# Editing a nanobody against a Eubacteriales RNA-binding protein

The target was an RNA-binding protein from Eubacteriales, possibly a single domain of it. All structures and binding effects described here came from computation rather than experiment.

Target sequence: MAKIIDLKILPEYFSPVEKGVKKFEIRYNDRDYAVGDMLILREYDGECYTGRRVAVKITYIFNGGTYGVSDGYVILSIEKIKRRDRNVKKNN

Starting nanobody: QVQLVESGGGLVQAGGSLRLACIASGRTSSIIFMAWFRQAPGKEREFVAAIVRRRGNTYYGESVKGRFTISRDNAKNTVYLQMNRLKPEDTAVYFCAADTDSSGNPSRAKYYSFWGQGTQVTVSS

Folding the sequences together gives this model.
């Protein structure tokens, strides 16, 4: 079952994802990300959440430890999801 | 809600060692990353080290790599920073920080929601 994972994202990275231009996220794998998981990227300006968010689906995962990407990090391929698809149930 | 209290700062001669501690209280089970940052007068805040609470992985800033070691004692909700071969350039206020909302980025200060008040480290030549 796909998980729903909330993540902070700074405004400079939020905008390109929301526009559909930035199609990846680089994160430390503290959540055991899997293909098909949904990320709710919540814009955070360094002091508070702005109220903006974007839902994306993980479509591919590159695991770090090679190609200059630090061990423990992942590069997540993401695509924006249609509003209908965002109704995937959150974990307990 | 997490509270962080630093201790162990002080005055030390160049080449010496110092060990900082940061005790977390409150909702400590929600902590994902614990980190140390430092700020010298007139300088921007600098990432020093971070540790992943659950897995224990560590990350270091380039200026301290090989000299500083971050470690944790989860039973005591405490993170330590062992600082060896100290230089005058290490003089700063050292802040403990905690990230509870999953940033996935342990080196970016803007993502840390909880901060201690800081402890002064002064390294004399």
């Amino acid at each position: 079952m796909a998980k729903i994972i909330d993540l902070k994202i700074l405004p400079e990275y939020f905008s390109p994802v929301e526009k559909g231009v930035k199609k990846f996220e680089i994160r430390y794998n503290d959540r055991d990300y899997a293909v098909g998981d949904m990320l709710i990227l919540r814009e955070y300006d360094g002091e508070c959440y702005t109220g903006r968010r974007v839902a994306v689906k993980i479509t591919y995962i590159f695991n770090g430890g090679t190609y200059g990407v630090s061990d423990g990090y992942v590069i997540l391929s993401i695509e924006k999801i249609k509003r209908r698809d965002r109704n995937v149930k959150k974990n307990n | 809600q997490v509270q962080l209290v630093e201790s162990g700062g002080g005055l030390v001669q160049a080449g010496g060692s110092l060990r900082l501690a940061c005790i977390a209280s409150g909702r400590t089970s929600s902590i994902i990353f614990m980190a140390w940052f430092r700020q010298a007068p007139g300088k921007e805040r600098e990432f020093v080290a971070a540790i992943v609470r659950r897995r224990g992985n560590t990350y270091y800033g380039e200026s301290v790599k090989g000299r500083f070691t971050i470690s944790r004692d989860n039973a005591k909700n405490t993170v330590y920073l062992q600082m060896n071969r100290l230089k005058p350039e290490d003089t700063a206020v050292y802040f403990c920080a905690a990230d509870t909302d999953s940033s996935g980025n342990p080196s970016r200060a803007k993502y840390y929601s909880f901060w201690g008040q800081g402890t002064q480290v002064t390294v004399s030549s």

Residues are numbered sequentially along each chain, not by an antibody scheme. In CDR1 of the starting design, I32 rested against target D30 and F33 against target Y28. In CDR2, V52 also met target Y28, while Y59 lay on target Y73. CDR3 gathered around target K8 and L10, with salt bridges from D99 to target K8 and from R108 to target E12. Each variant was made from, and compared with, the best design so far, called the current lead.

## I32R

I32 offered only a nonpolar surface to target D30. With arginine there, the variant was a better predicted binder and became the current lead. R32 hydrogen-bonded to the backbone of target D30, and CDR3 gained backbone bonds to target K8 and Y28. A long hydrogen-bond donor probably suited this polar loop, despite the like charge of target R31.

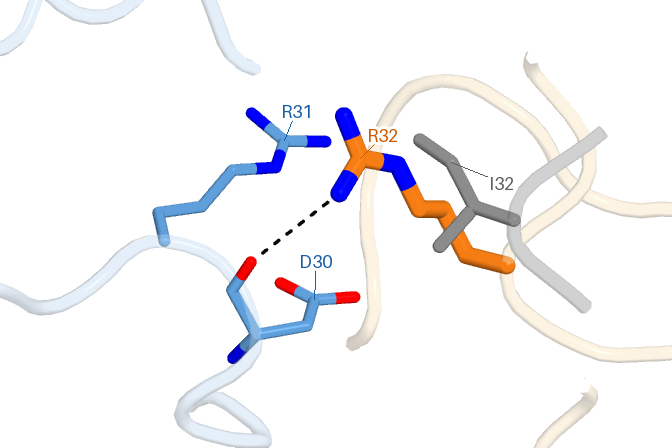
I32R beside target D30 and R31, with the old side chain gray, the new one orange and target residues blue. These views use one predicted model apiece and draw its polar contacts as dashes; the text follows the consensus of the predictions, so the two can differ.

## R54S

R54, in CDR2, had no consistent contact with the target. Serine was expected to enhance affinity and was kept. It only grazed target Y28 and D30, so the benefit may have come from removing a bulky, charged side chain that had no partner.

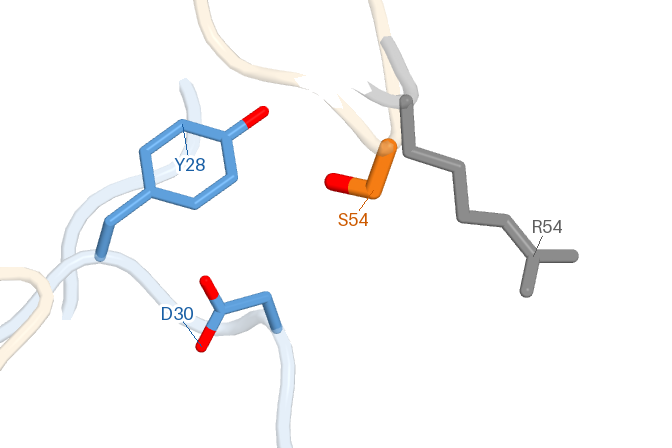
R54S with target Y28 and D30.

## R32W

R32 bonded to the backbone of target D30 and lay against target R31. The predicted effect of tryptophan was strongly negative, and arginine stayed. No reliable binding arrangement emerged, perhaps because a broad, rigid ring could not fit where isoleucine and arginine had.

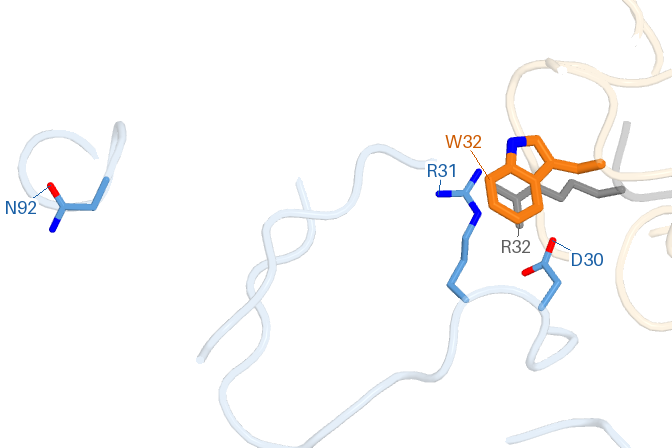
R32W with target D30, R31 and N92.

## S103R

S103, in CDR3, paired its backbone with that of target Y28 and hydrogen-bonded to target D30 and R31. The arginine variant was a much poorer predicted binder and was dropped. Its placement was uncertain, but a long cation could plausibly have clashed near target R27 and R31.

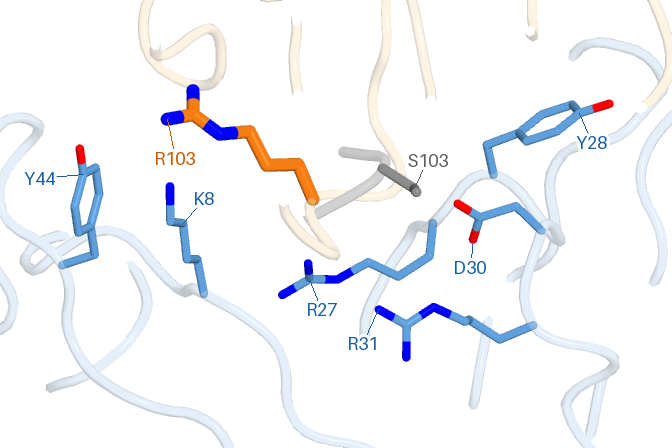
S103R among target K8, R27, Y28, D30, R31 and Y44.

## V52T

V52 sat against target Y28. Threonine had a positive predicted effect and was carried forward. It preserved that packing and added a hydrogen bond to the same tyrosine, while binder R55 gained a bond to the backbone of target N29. Threonine resembles valine in shape, so it probably supplied a useful hydroxyl without disturbing the fit.

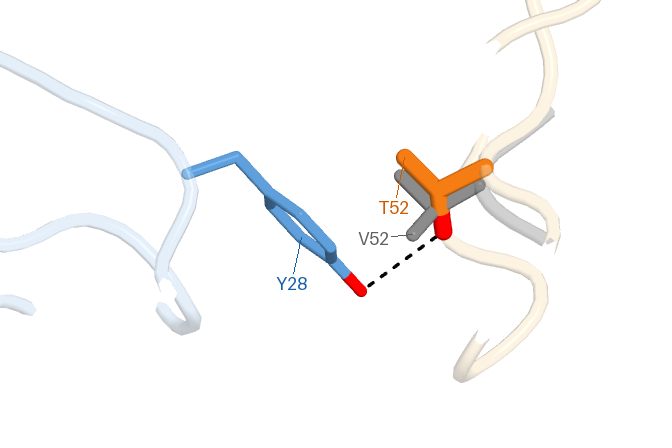
V52T against target Y28.

## G104R/Y111W

In CDR3, the backbone of G104 bonded to target Y73, while Y111 made a backbone bond to target K8 and covered target L10. Together, the edits were expected to reduce affinity sharply, and neither was kept.

W111 spread across target K8, I9, L10 and Y13, but R104 now lay on target Y13, near the like charge of target K22. Binder R32 and R55 lost bonds to the target backbone. Repulsion or a shifted loop may have outweighed the wider packing, though neither edit could be blamed alone.

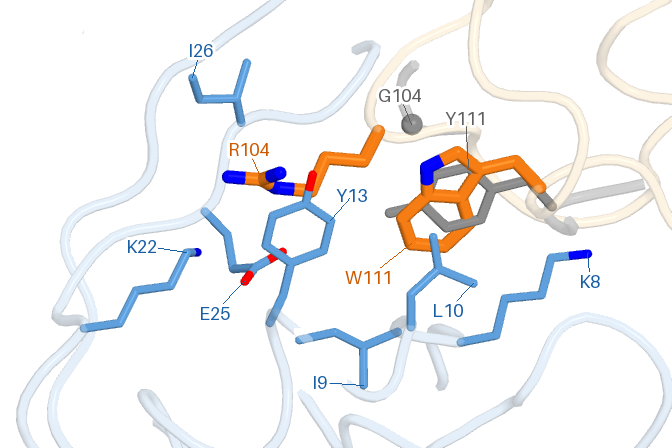
G104R/Y111W with target residues including K8, L10, Y13 and K22.

## R55N

R55, in CDR2, hydrogen-bonded to target Y28 and to the backbones of target N29 and G72. Asparagine gave a far poorer predicted binder, so the current lead stood. The complex could not be modelled with confidence; the shorter side chain presumably fell short of those partners.

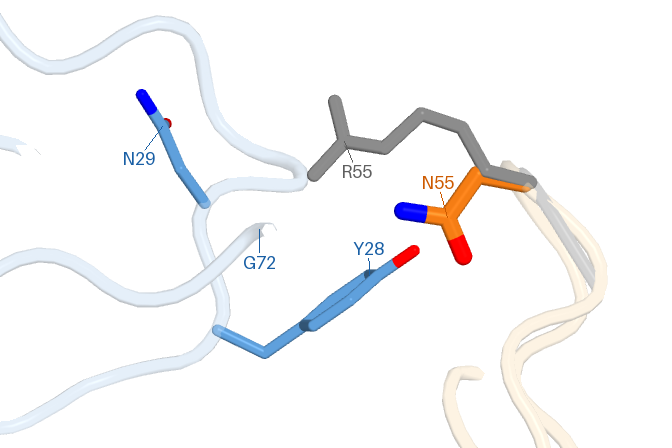
R55N overlaid on the earlier design's pose, with target Y28, N29 and G72.

## S103L

S103 still bonded to target D30 and R31 and to the backbone of target Y28. Leucine was expected to enhance affinity, and this variant became the current lead.

L103 gave up the bonds to target D30 and R31, kept the backbone pairing and added a backbone bond to target Y73. Elsewhere, binder D99 bridged to target K8 and binder Y59 bonded to target D71, while D101 and R55 lost some bonds. The serine hydroxyl was apparently dispensable, and leucine may have helped by reseating the loop.

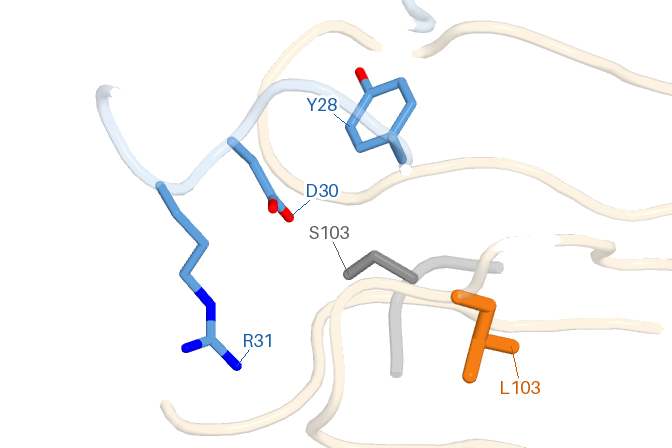
S103L with target Y28, D30 and R31.

## K110R

K110, in CDR3, touched target G46. Arginine left predicted affinity essentially unchanged and was not adopted. R110 leaned on target L10, formed a salt bridge with target E12 and bonded to the backbone of target D45. The contacts did not explain the lack of gain.

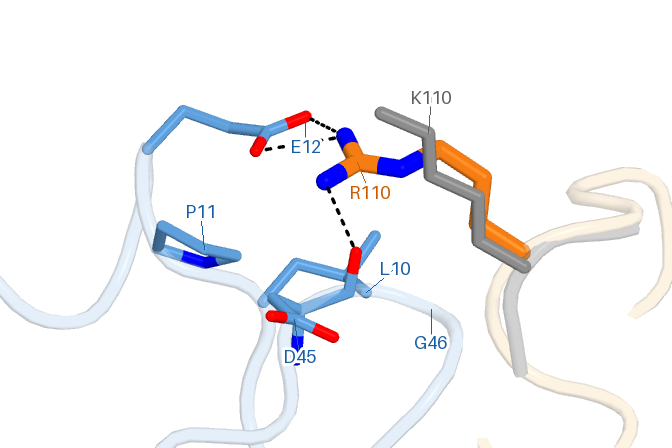
K110R with target L10, P11, E12, D45 and G46.

## L103N/S113K

L103 made backbone bonds to target Y28 and Y73, and S113, later in CDR3, hydrogen-bonded to target K8. The pair had a strongly negative predicted effect and was discarded. No dependable pose was found. A lysine facing target K8 could have been repelled, but the asparagine might also have contributed.

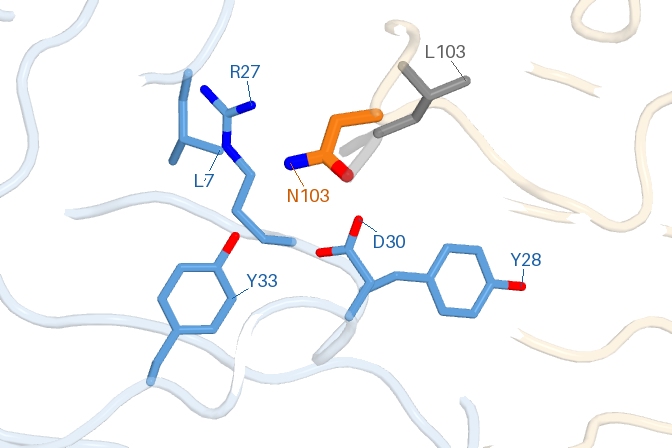
L103N with target L7, R27, Y28, D30 and Y33.

## R55S

In the current lead, R55 retained its bond to the backbone of target N29. Serine was expected to reduce affinity greatly and was not kept. As with asparagine, the binder had no convincing placement, suggesting that this position needed arginine's reach or charge.

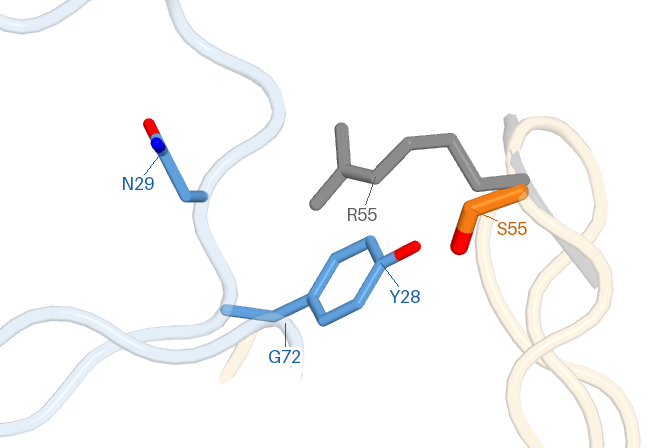
R55S overlaid on the earlier design's pose, with target Y28, N29 and G72.

## R108D

R108, in CDR3, formed a salt bridge with target E12 and a hydrogen bond with target Y13. Reversing its charge was neutral for predicted affinity, and the current lead remained. D108 lost both interactions and merely brushed target L10. The bridge may have been worth little, as is common where water competes for charged groups.

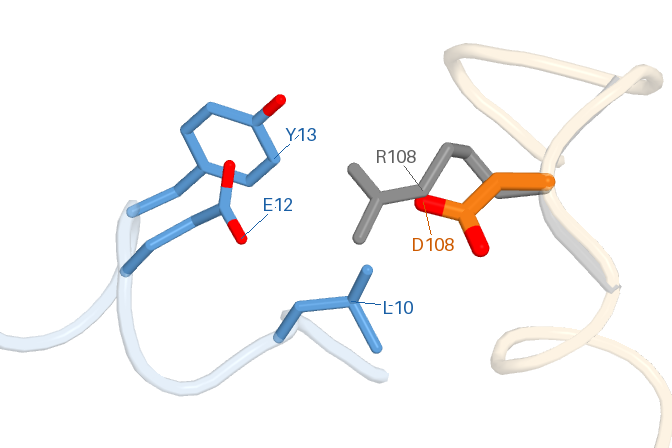
R108D with target L10, E12 and Y13.

## S54R/Y111D

S54 by now hydrogen-bonded to target Y28, and Y111 lay across target K8 and L10. The double variant was a much poorer predicted binder and was set aside. It yielded no trustworthy pose. Restoring R54 undid an earlier gain, and aspartate probably made a poor neighbor for nonpolar target L10, but their shares could not be separated.

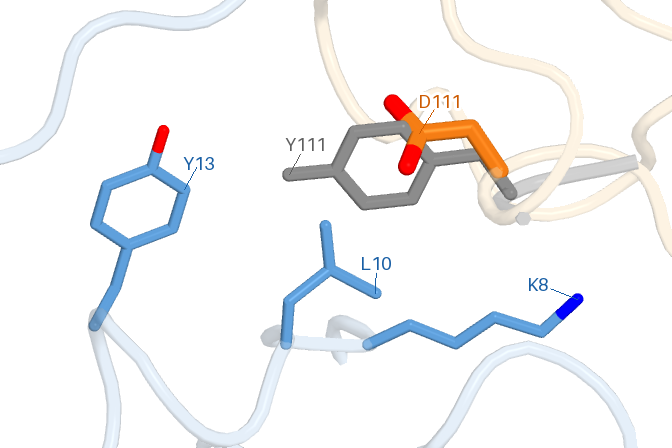
Y111D with target K8, L10 and Y13.

## T100D

T100, in CDR3, made only glancing contact with target R31. Aspartate had no appreciable predicted effect and was not retained. D100 was just as peripheral, apparently too distant for its opposite charge to help.

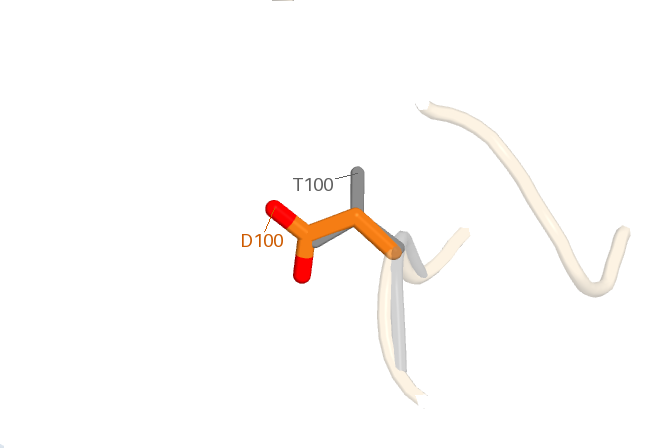
T100D, with no target residue near enough to draw.

## R32Y/D99H/D101K/S102R

R32 engaged target D30 and R31, while D99 and D101 formed salt bridges with target K8 and R31, respectively. S102 bonded to target R27, D30 and R31. The predicted effect of replacing them together was severely negative, and the current lead was unchanged. No credible complex resulted. Trading acids for cations opposite basic target residues was a likely cause, although no edit was isolated.

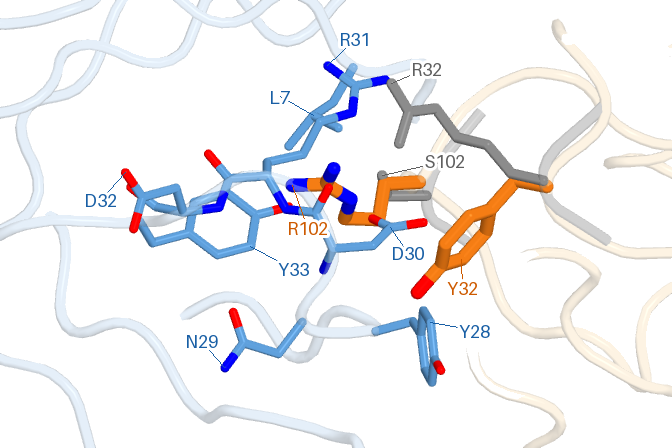
R32Y and S102R overlaid on the earlier design's pose, with target residues including Y28, D30 and R31.

## K110R/Y111L

K110 touched target G46, and Y111 covered target K8 and L10. This variant was a better predicted binder, and both edits were carried forward.

R110 made the same contacts as before, and L111 preserved the tyrosine's packing and backbone bond to target K8. Because K110R alone had been neutral, the gain pointed to leucine, at least alongside R110. A compact hydrophobic side chain may have fitted target L10 more comfortably.

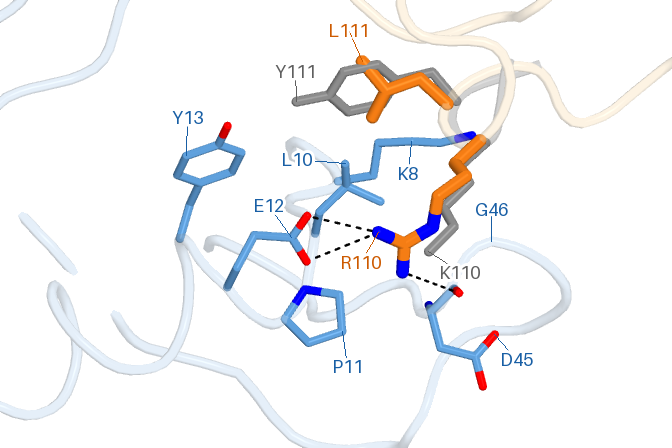
K110R/Y111L with target residues including K8, L10, E12 and D45.

## M34T/Y59K/T100D/R108D

M34, in CDR1, had no lasting target contact, and Y59 lay on target Y73 and bonded to the backbone of target D71. T100 skimmed target R31, while R108 engaged target E12 and Y13. The combination was expected to enhance affinity and became the current lead.

Neither T34 nor K59 held a steady contact, and both aspartates were peripheral. Binder N57 gained a bond to the backbone of target D71, while L103 and R110 lost theirs to target Y73 and D45. These contacts did not explain the improvement, and no single edit could be credited.

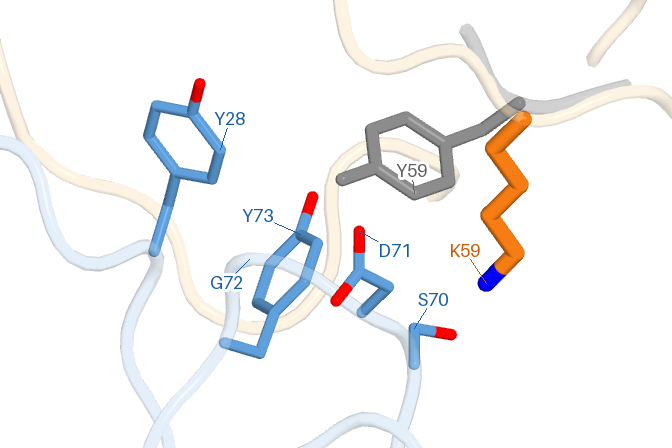
Y59K with target Y28, S70, D71, G72 and Y73.

## The final design and what the target favors

That last variant was the best overall, a far better predicted binder than the start, with a confidently modelled interface.

Final nanobody: QVQLVESGGGLVQAGGSLRLACIASGRTSSIRFTAWFRQAPGKEREFVAAITRSRGNTKYGESVKGRFTISRDNAKNTVYLQMNRLKPEDTAVYFCAADDDSLGNPSDARLYSFWGQGTQVTVSS

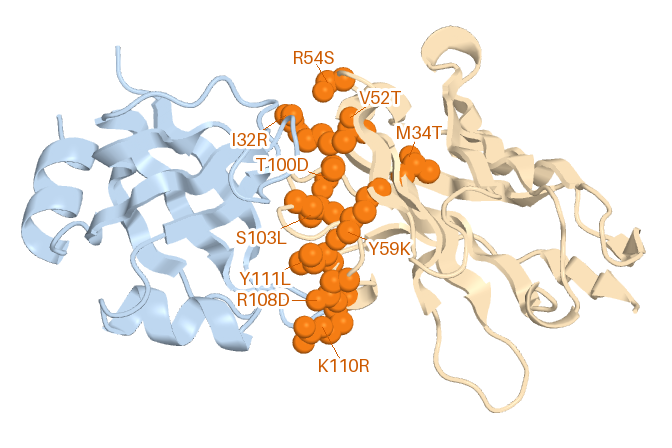
The whole final complex, with the target pale blue, the binder pale orange and side chains that differ from the start as orange spheres.

The predictions favored an interface built on two patches. Around target Y28 to R31, they favored arginine at binder positions 32 and 55, a hydroxyl-bearing threonine at 52, a small serine at 54 and leucine at 103, where the backbone paired with target Y28. Binder F33, N57 and S102 completed this patch. Around target K8 and L10, the favored design had a compact hydrophobic residue at binder position 111, serine at 113 and acids at 99 and 101, the latter bridging to target R31. Binder positions 100, 108 and 110 tolerated the edits tried.

The predictions argued against tryptophan at binder position 32, short side chains at 55 and arginine at 103. Less certainly, since the edits came in groups, they disfavored aspartate at 111 and new positive charge facing target K8, K22 or R31.